Side-chain edits in a minibinder against a heme NO-binding domain

How can a small protein hold a surface where greasy and charged side chains lie close together? It has to cover the former without stranding the latter away from water. That was the problem posed by this site on a heme NO-binding domain-containing protein from Stappiaceae, whose nearby leucines, valines and aromatic rings were interspersed with lysine, aspartate and arginine. All structures and binding effects here were computed, and none was measured.

Target sequence: MKGIVFNEFFSLVDEAFGAEVTEKIIVDAELANDGAYTGVGNYDTAEMVRLVKCLHAETNVPVADLLQTFGKHLLGIFKAGHTAYFESCKSLFEFVRSVEDQIHVDVLKLYPDAELPHLTATQVSSDELSLVYRSSRRMADLAEGLLWGAIDHYGETIELTRTELPDVDGDQCAQFTLVRR

Starting 64-residue binder: MKTKKEIFKDFLKLFKDSNSSVVLPPEDGDGDYEFNEEAFEELYEEFEEDPKKFFDDYYWESLQ

Predicted starting complex, target first:
Amino acid sequence: MKGIVFNEFFSLVDEAFGAEVTEKIIVDAELANDGAYTGVGNYDTAEMVRLVKCLHAETNVPVADLLQTFGKHLLGIFKAGHTAYFESCKSLFEFVRSVEDQIHVDVLKLYPDAELPHLTATQVSSDELSLVYRSSRRMADLAEGLLWGAIDHYGETIELTRTELPDVDGDQCAQFTLVRR
Amino acid sequence: MKTKKEIFKDFLKLFKDSNSSVVLPPEDGDGDYEFNEEAFEELYEEFEEDPKKFFDDYYWESLQ
């Protein structure tokens, strides 16, 4: 997980709960770097999991809700930095397919060691898309938050449901069903 | 089969707003994108030197 993701998480915690909560969770998570993340560094996903658990303990907000809220925030940042890419996709379904079919495929060809989620999109009908998430990072709640942010961006009336799938080689698997109403 | 440079050009075209100094609009409007080849080679050299650092520096949010 990249250091800038941790720094954005801390910014969100500062804004939502205050700097004292941010300092508390950094101490309680027992981070090897005492919360000093470089934006370009690569860090263990377990450190984010510990931070989120500590935030849950401090605030009583469910872990799933924390990750989904953070994912929605991250999509807003991605959109702001890449407006033309988002505008090149004419619908939510086109965007979701494009992430795996274009971005992740090309990134893995150029950089085979990239730690990307595997997203398998299947067009079930004109109004229904099935998205299977698989990742060793085990961040399906974050991925769900990213999907909610994308739904908001395209302004379509989409019903999002999630079904847990059995792990594959220790990777978390989940199915997201997107239905246009 | 596409070369590594061709794949890198395809990726840059996805994010043409962030690469407007490198990726140029086609002259005919219906052709493929053109490239400032000097700027492209500088960017490709940066990528090839450390691909992980390159993607982390410029495209980290695209990779989530």

Each trial edited the incumbent, the best binder so far, and was compared with it. Edits were discarded unless a new incumbent is noted.

Trial 1. I7K was computed to be unfavorable. Ile7, in the binder's first helix, had rested against the target's Asp106, Lys109 and Leu110, and the variant could not be docked reliably. Lysine probably covered the leucine poorly and brought a like charge near Lys109.

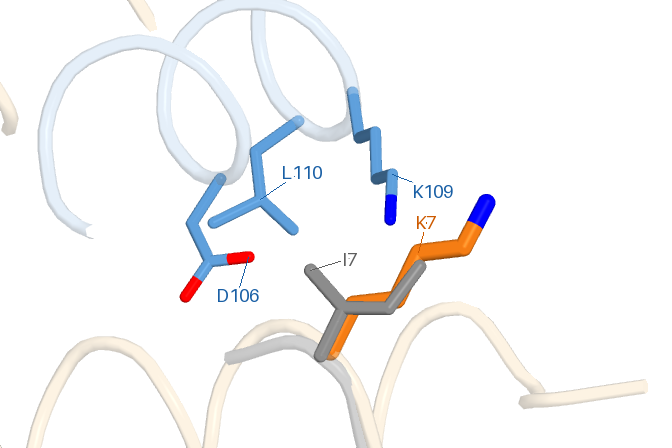
I7K overlaid on the earlier pose near Asp106, Lys109 and Leu110, with the old side chain gray, the new one orange and target residues blue. Throughout, dashed lines are the polar contacts of just the one model drawn; the text counts only contacts that most of the models share.

Trial 2. With F15R, K52I and D56M, predicted affinity decreased, and no trustworthy pose emerged. The binder's loop residue Phe15 had nestled among target Phe78, His82, Tyr85 and Ile103, while Lys52 and Asp56 in its third helix had touched target Tyr111 and Lys2, respectively. Arginine among those rings was a plausible culprit, though not tested alone.

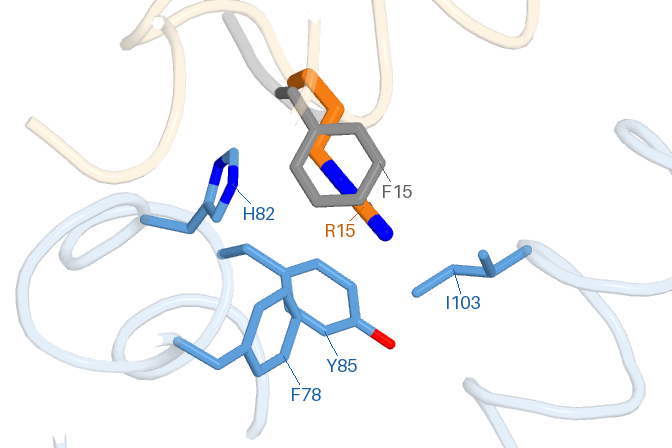
F15R overlaid on the earlier pose, with target Phe78, His82, Tyr85 and Ile103.

Trial 3. D17M gave a predicted loss and an uncertain binding mode. The binder's loop residue Asp17 had hydrogen-bonded to the backbone of target Ala84, a job that methionine's thioether would do poorly.

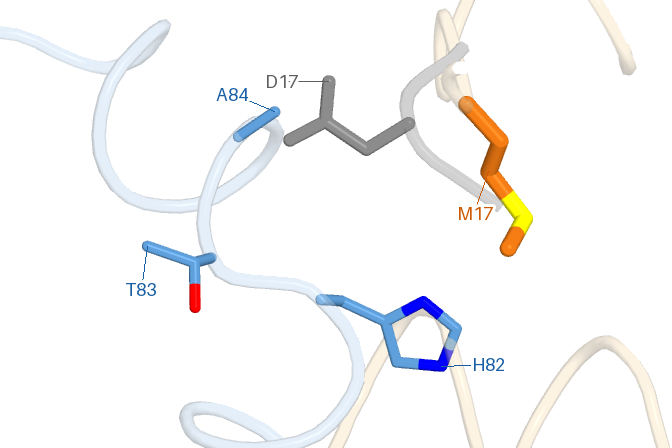
D17M overlaid on the earlier pose, with target His82, Thr83 and Ala84.

Trial 4. E61Q decreased predicted affinity and left the pose unresolved. Glu61, in the binder's third helix, had leaned on target Phe78. Glutamine is nearly the same size, and that contact did not explain the result.

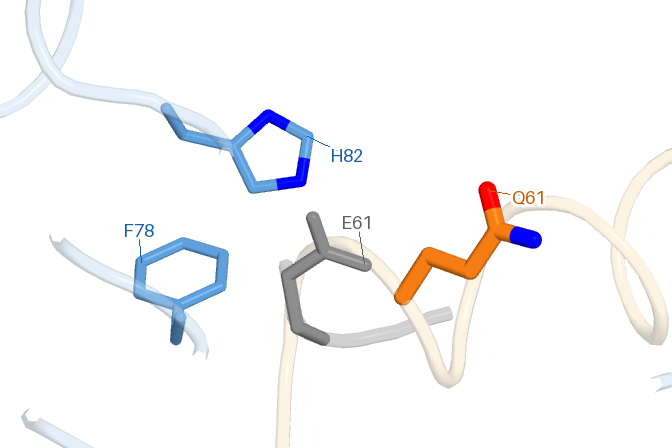
E61Q beside target Phe78 and His82.

Trial 5. F15N with D56F was computed to be unfavorable, without a dependable pose. Asparagine could hardly replace Phe15's ring against the target's aromatic cluster, and phenylalanine removed an acid from beside target Lys2. Either edit could have been responsible.

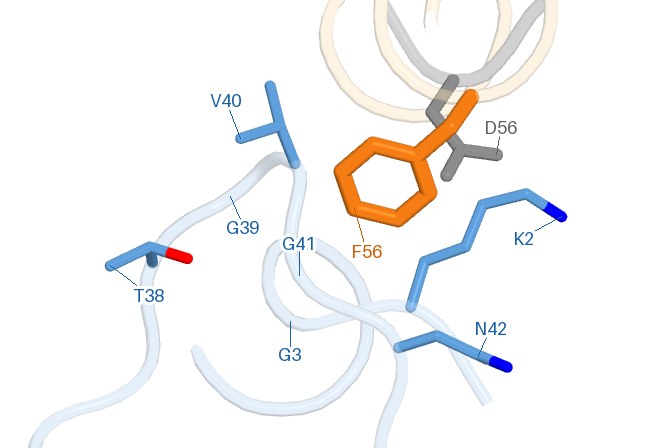
D56F overlaid on the earlier pose, near target Lys2 and Asn42.

Trial 6. S62F produced a predicted gain and became the incumbent. Ser62, in the binder's third helix, had touched only target Phe78. The new ring reached target His82, Tyr85 and Ile103, and its backbone hydrogen-bonded to His104. It probably filled hydrophobic space that serine had left empty. Elsewhere, binder Asp56 and Asp57 picked up target Met1 and Asn42, respectively.

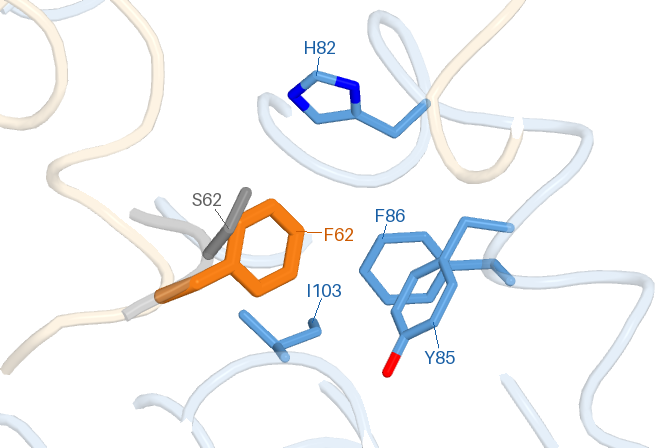
S62F with target His82, Tyr85, Phe86 and Ile103, the old binder overlaid on the new pose.

Trial 7. L14F, D17F and F62K together brought a large predicted loss, with no credible pose. Leu14, in the binder's first helix, had contacted target Tyr85 and Gln102, and Asp17 had bonded to the backbone of target Thr83 and Ala84. Putting a charge in Phe62's hydrophobic seat looked costly, but its share could not be separated.

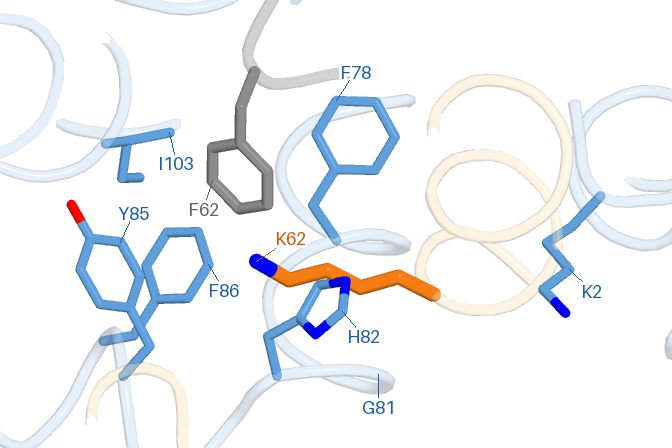
F62K overlaid on the earlier pose, with target Phe78, His82, Tyr85 and Ile103.

Trial 8. Predicted affinity increased with Y58H and Q64F, and both entered the incumbent. In the third helix, His58 only grazed target Lys2, which tyrosine had lain against. At the binder's C-terminus, Gln64 had touched target Leu142 and made a backbone hydrogen bond to Tyr133; Phe64 instead covered Met139 and Leu142. Added nonpolar burial may have helped, although neither edit was isolated.

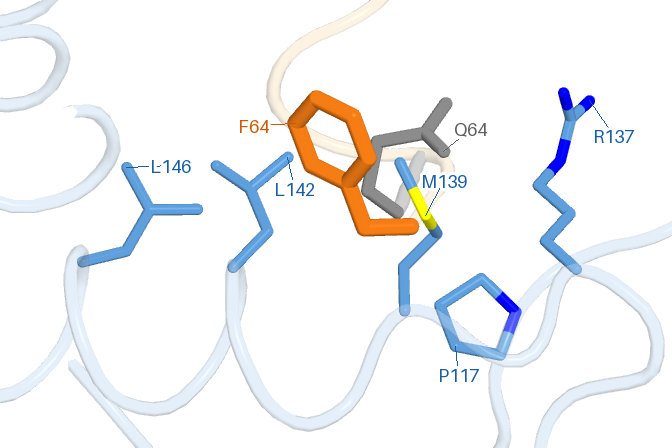
Q64F among target Pro117, Arg137, Met139, Leu142 and Leu146.

Trial 9. Y59F registered as a predicted loss. Tyr59, in the binder's third helix, had rested on target His82, whereas phenylalanine found no lasting partner. The hydroxyl may have helped position the ring.

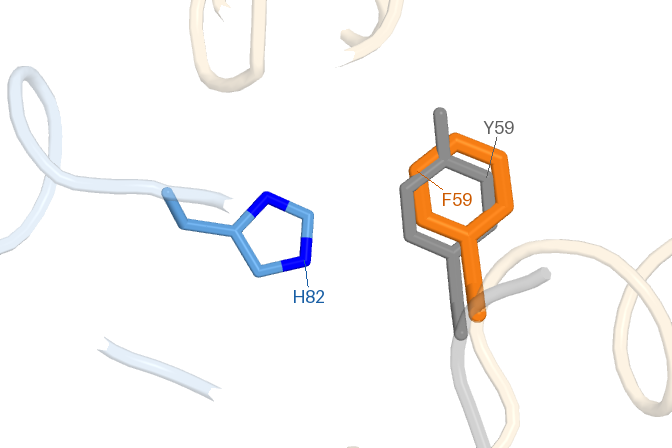
Y59F near target His82.

Trial 10. F8V was computed to be unfavorable. Valine in the first helix still touched target Leu110, as phenylalanine had, but binder Leu14 shifted from target Gln102 to Tyr85, and binder Ser18 lost its hydrogen bond to target His82. The smaller side chain may have let the helix settle differently.

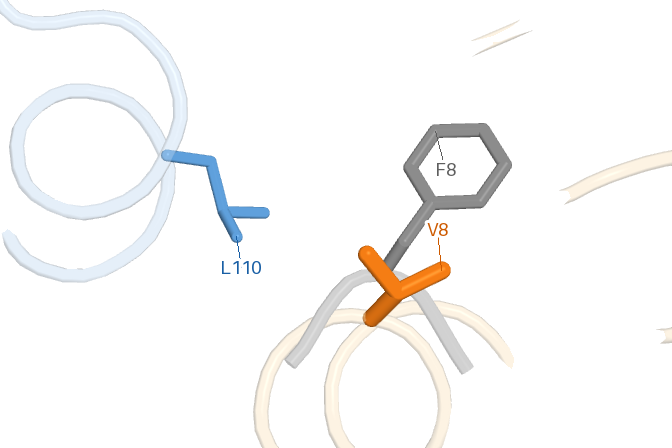
F8V against target Leu110.

Trial 11. K4R, F11M and L14S sharply decreased predicted affinity, and the binder could not be placed with confidence. These first-helix positions had lined target Leu110, Val107 and Gln102. Shrinking Leu14 and removing Phe11's ring presumably weakened that face, though no single edit could be blamed.

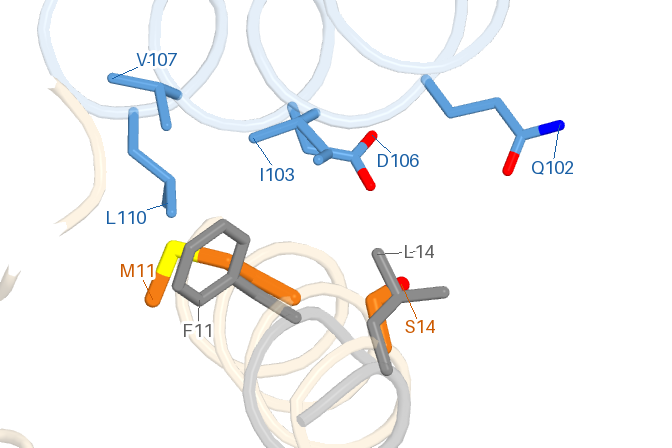
F11M and L14S with target Gln102, Val107 and Leu110.

Trial 12. A large predicted loss followed I7F, F11R and L14R, again without a reliable pose. Ile7 had touched target Lys109 and Leu110, Phe11 had covered Val107 and Leu110, and Leu14 had met Gln102. Two arginines on this greasy binder face would probably have been expensive to bury.

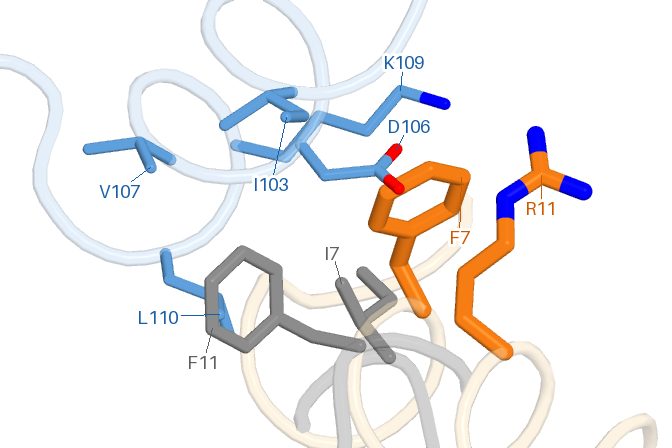
F11R and I7F overlaid on the earlier pose, with target Val107, Lys109 and Leu110.

Trial 13. E61N decreased predicted affinity. Asparagine kept the contact with target Phe78 but lacked the hydrogen bond that Glu61 now made to His82, and binder Trp60 slipped off target Leu74. Both amides tried here had fared worse, perhaps because they were weaker acceptors than glutamate while remaining polar beside a ring.

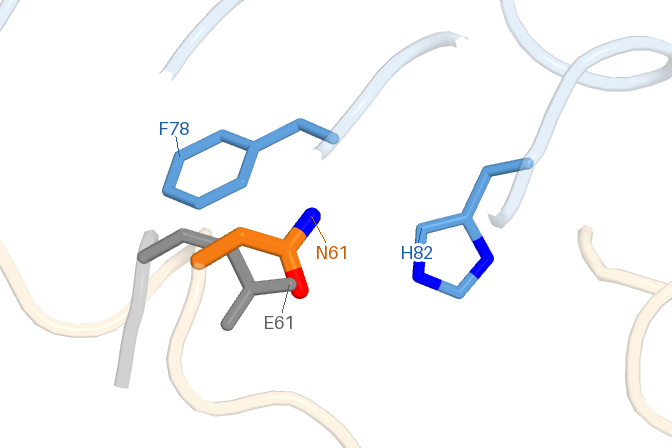
E61N beside target Phe78 and His82.

Trial 14. L14K, K16E and F62Y were computed to be unfavorable as a set. Lys14 traded contact with target Gln102 for a salt bridge to Asp106, and loop residue Glu16 stayed on target Ala84. Tyr62 kept target Ile103 and the His104 bond but exchanged Tyr85 and Val99 for Phe78, while binder Asp17 let go of Ala84. The salt bridge apparently did not offset the other changes.

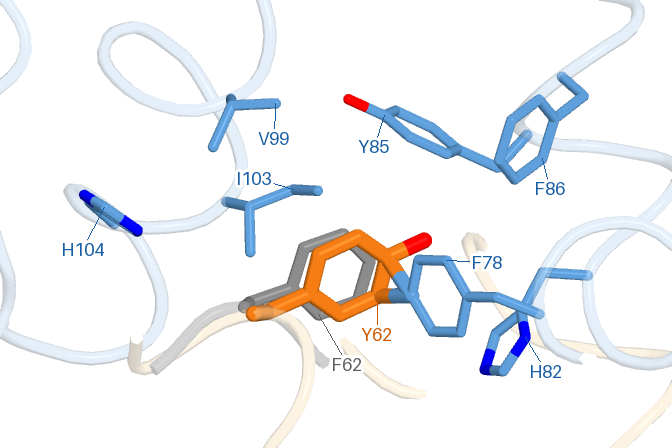
F62Y among target Phe78, Tyr85, Val99, Ile103 and His104.

Trial 15. D17F with F47Y gave a predicted loss. Phe17 merely brushed target His82, forfeiting the hydrogen bonds to Thr83 and Ala84. Tyr47, in the binder's second helix, stayed on target Leu110 and added a bond to its backbone. Losing the aspartate seemed the likelier cause, in keeping with D17M.

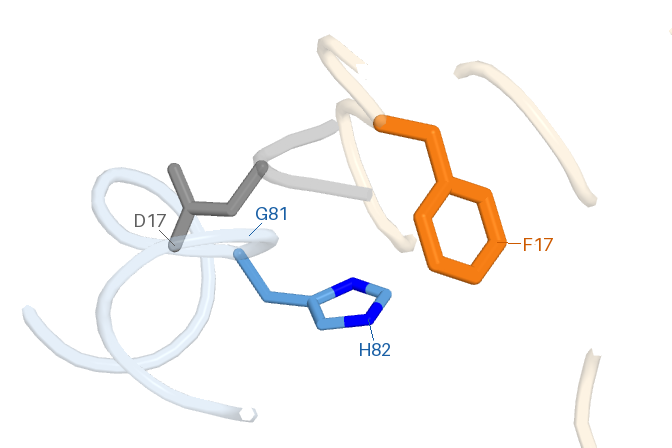
D17F near target Gly81 and His82, the old binder overlaid on the new pose.

Trial 16. D56E, E61P and L63V yielded a large predicted gain, and all three joined the incumbent. Asp56 had bonded through its backbone to target Met1; the longer Glu56 hydrogen-bonded to Thr45 and formed a salt bridge with Arg137. Pro61 gave up the bond to target His82 but sat against Phe78 and Leu146, a setting suited to its nonpolar ring. Val63 retained target Leu116 but lost leucine's backbone bond to Arg137. The credit could not be divided among these third-helix edits.

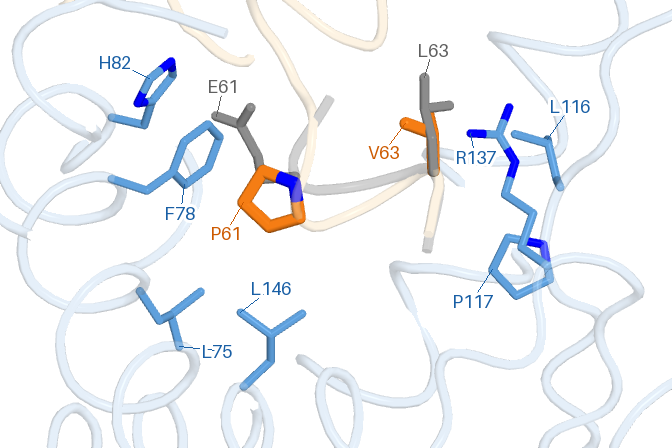
L63V and E61P with target Phe78, Leu116, Arg137 and Leu146.

Trial 17. F47V was computed to be strongly unfavorable. Phe47 had covered target Leu110, whereas valine touched Tyr111 instead, and binder Ser18 no longer rested on target His82. Valine was probably too short to cover the leucine and may also have loosened the binder's own packing.

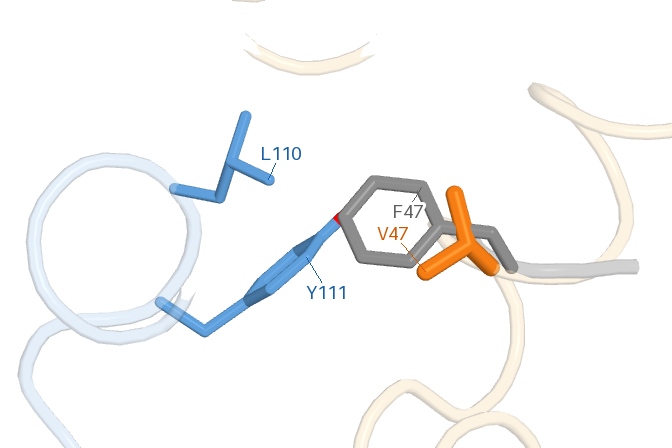
F47V near target Leu110 and Tyr111.

Trial 18. Predicted affinity decreased steeply with F11K, L14S and D57S, leaving no convincing pose. Phe11 and Leu14 had lain on target Val107 and Gln102, and third-helix Asp57 had touched target Asn42 and bonded to the backbone of Met1. Every trial replacing Phe11 had brought a large predicted loss, but each had also changed Leu14.

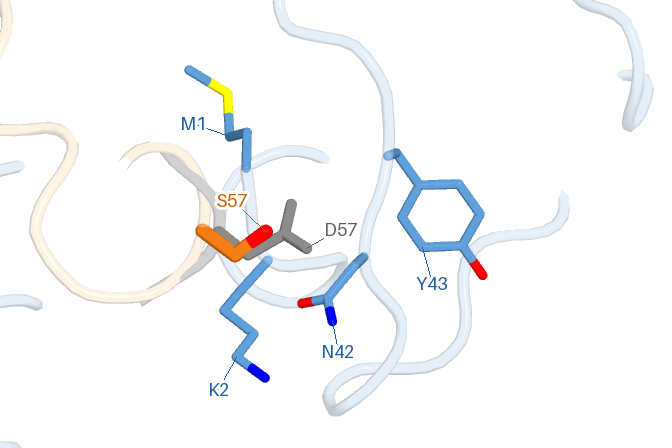
D57S near target Met1, Lys2, Asn42 and Tyr43.

The best design came from trial 16 and carried D56E, Y58H, E61P, S62F, L63V and Q64F. It had a confidently modelled interface and a large predicted gain over the start.

Final binder: MKTKKEIFKDFLKLFKDSNSSVVLPPEDGDGDYEFNEEAFEELYEEFEEDPKKFFEDHYWPFVF

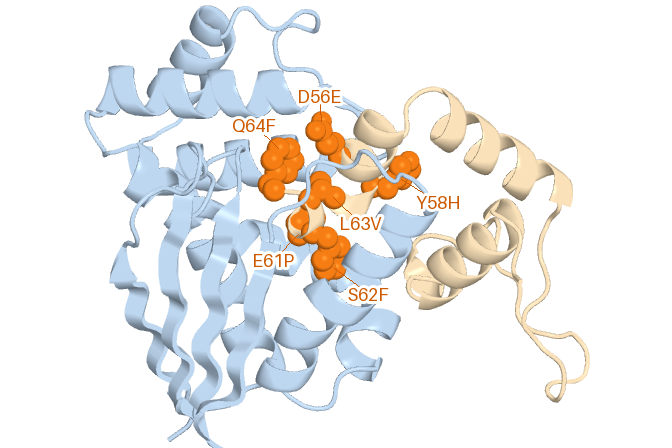
The final complex, with the target pale blue, the binder pale orange and side chains changed from the start as orange spheres.

The predictions favored nonpolar coverage of two main patches. Against target Val107, Leu110 and Tyr111, the binder used Ile7, Phe8, Phe11, Phe47 and Phe55, with Leu14 beside target Gln102. Against target Phe78, Tyr85 and Ile103, it used Phe15, Pro61 and Phe62, the last being the only gain traced to a single edit. Binder Trp60 and Phe64 extended that coverage to target Leu74, Leu146 and Leu142.

Polar groups were favored where they had specific partners: binder Asp17 at the backbone of target Thr83 and Ala84 and, on evidence from a combined edit, binder Glu56 at target Thr45 and Arg137. Tyrosine was preferred to phenylalanine at binder position 59. The predictions argued against shrinking the rings at 8 and 47 to valine, amides at 61, greasy replacements at 17 and lysine at 7. Less certainly, since other edits accompanied them, they also disfavored positive charges at 11, 14, 15 and 62.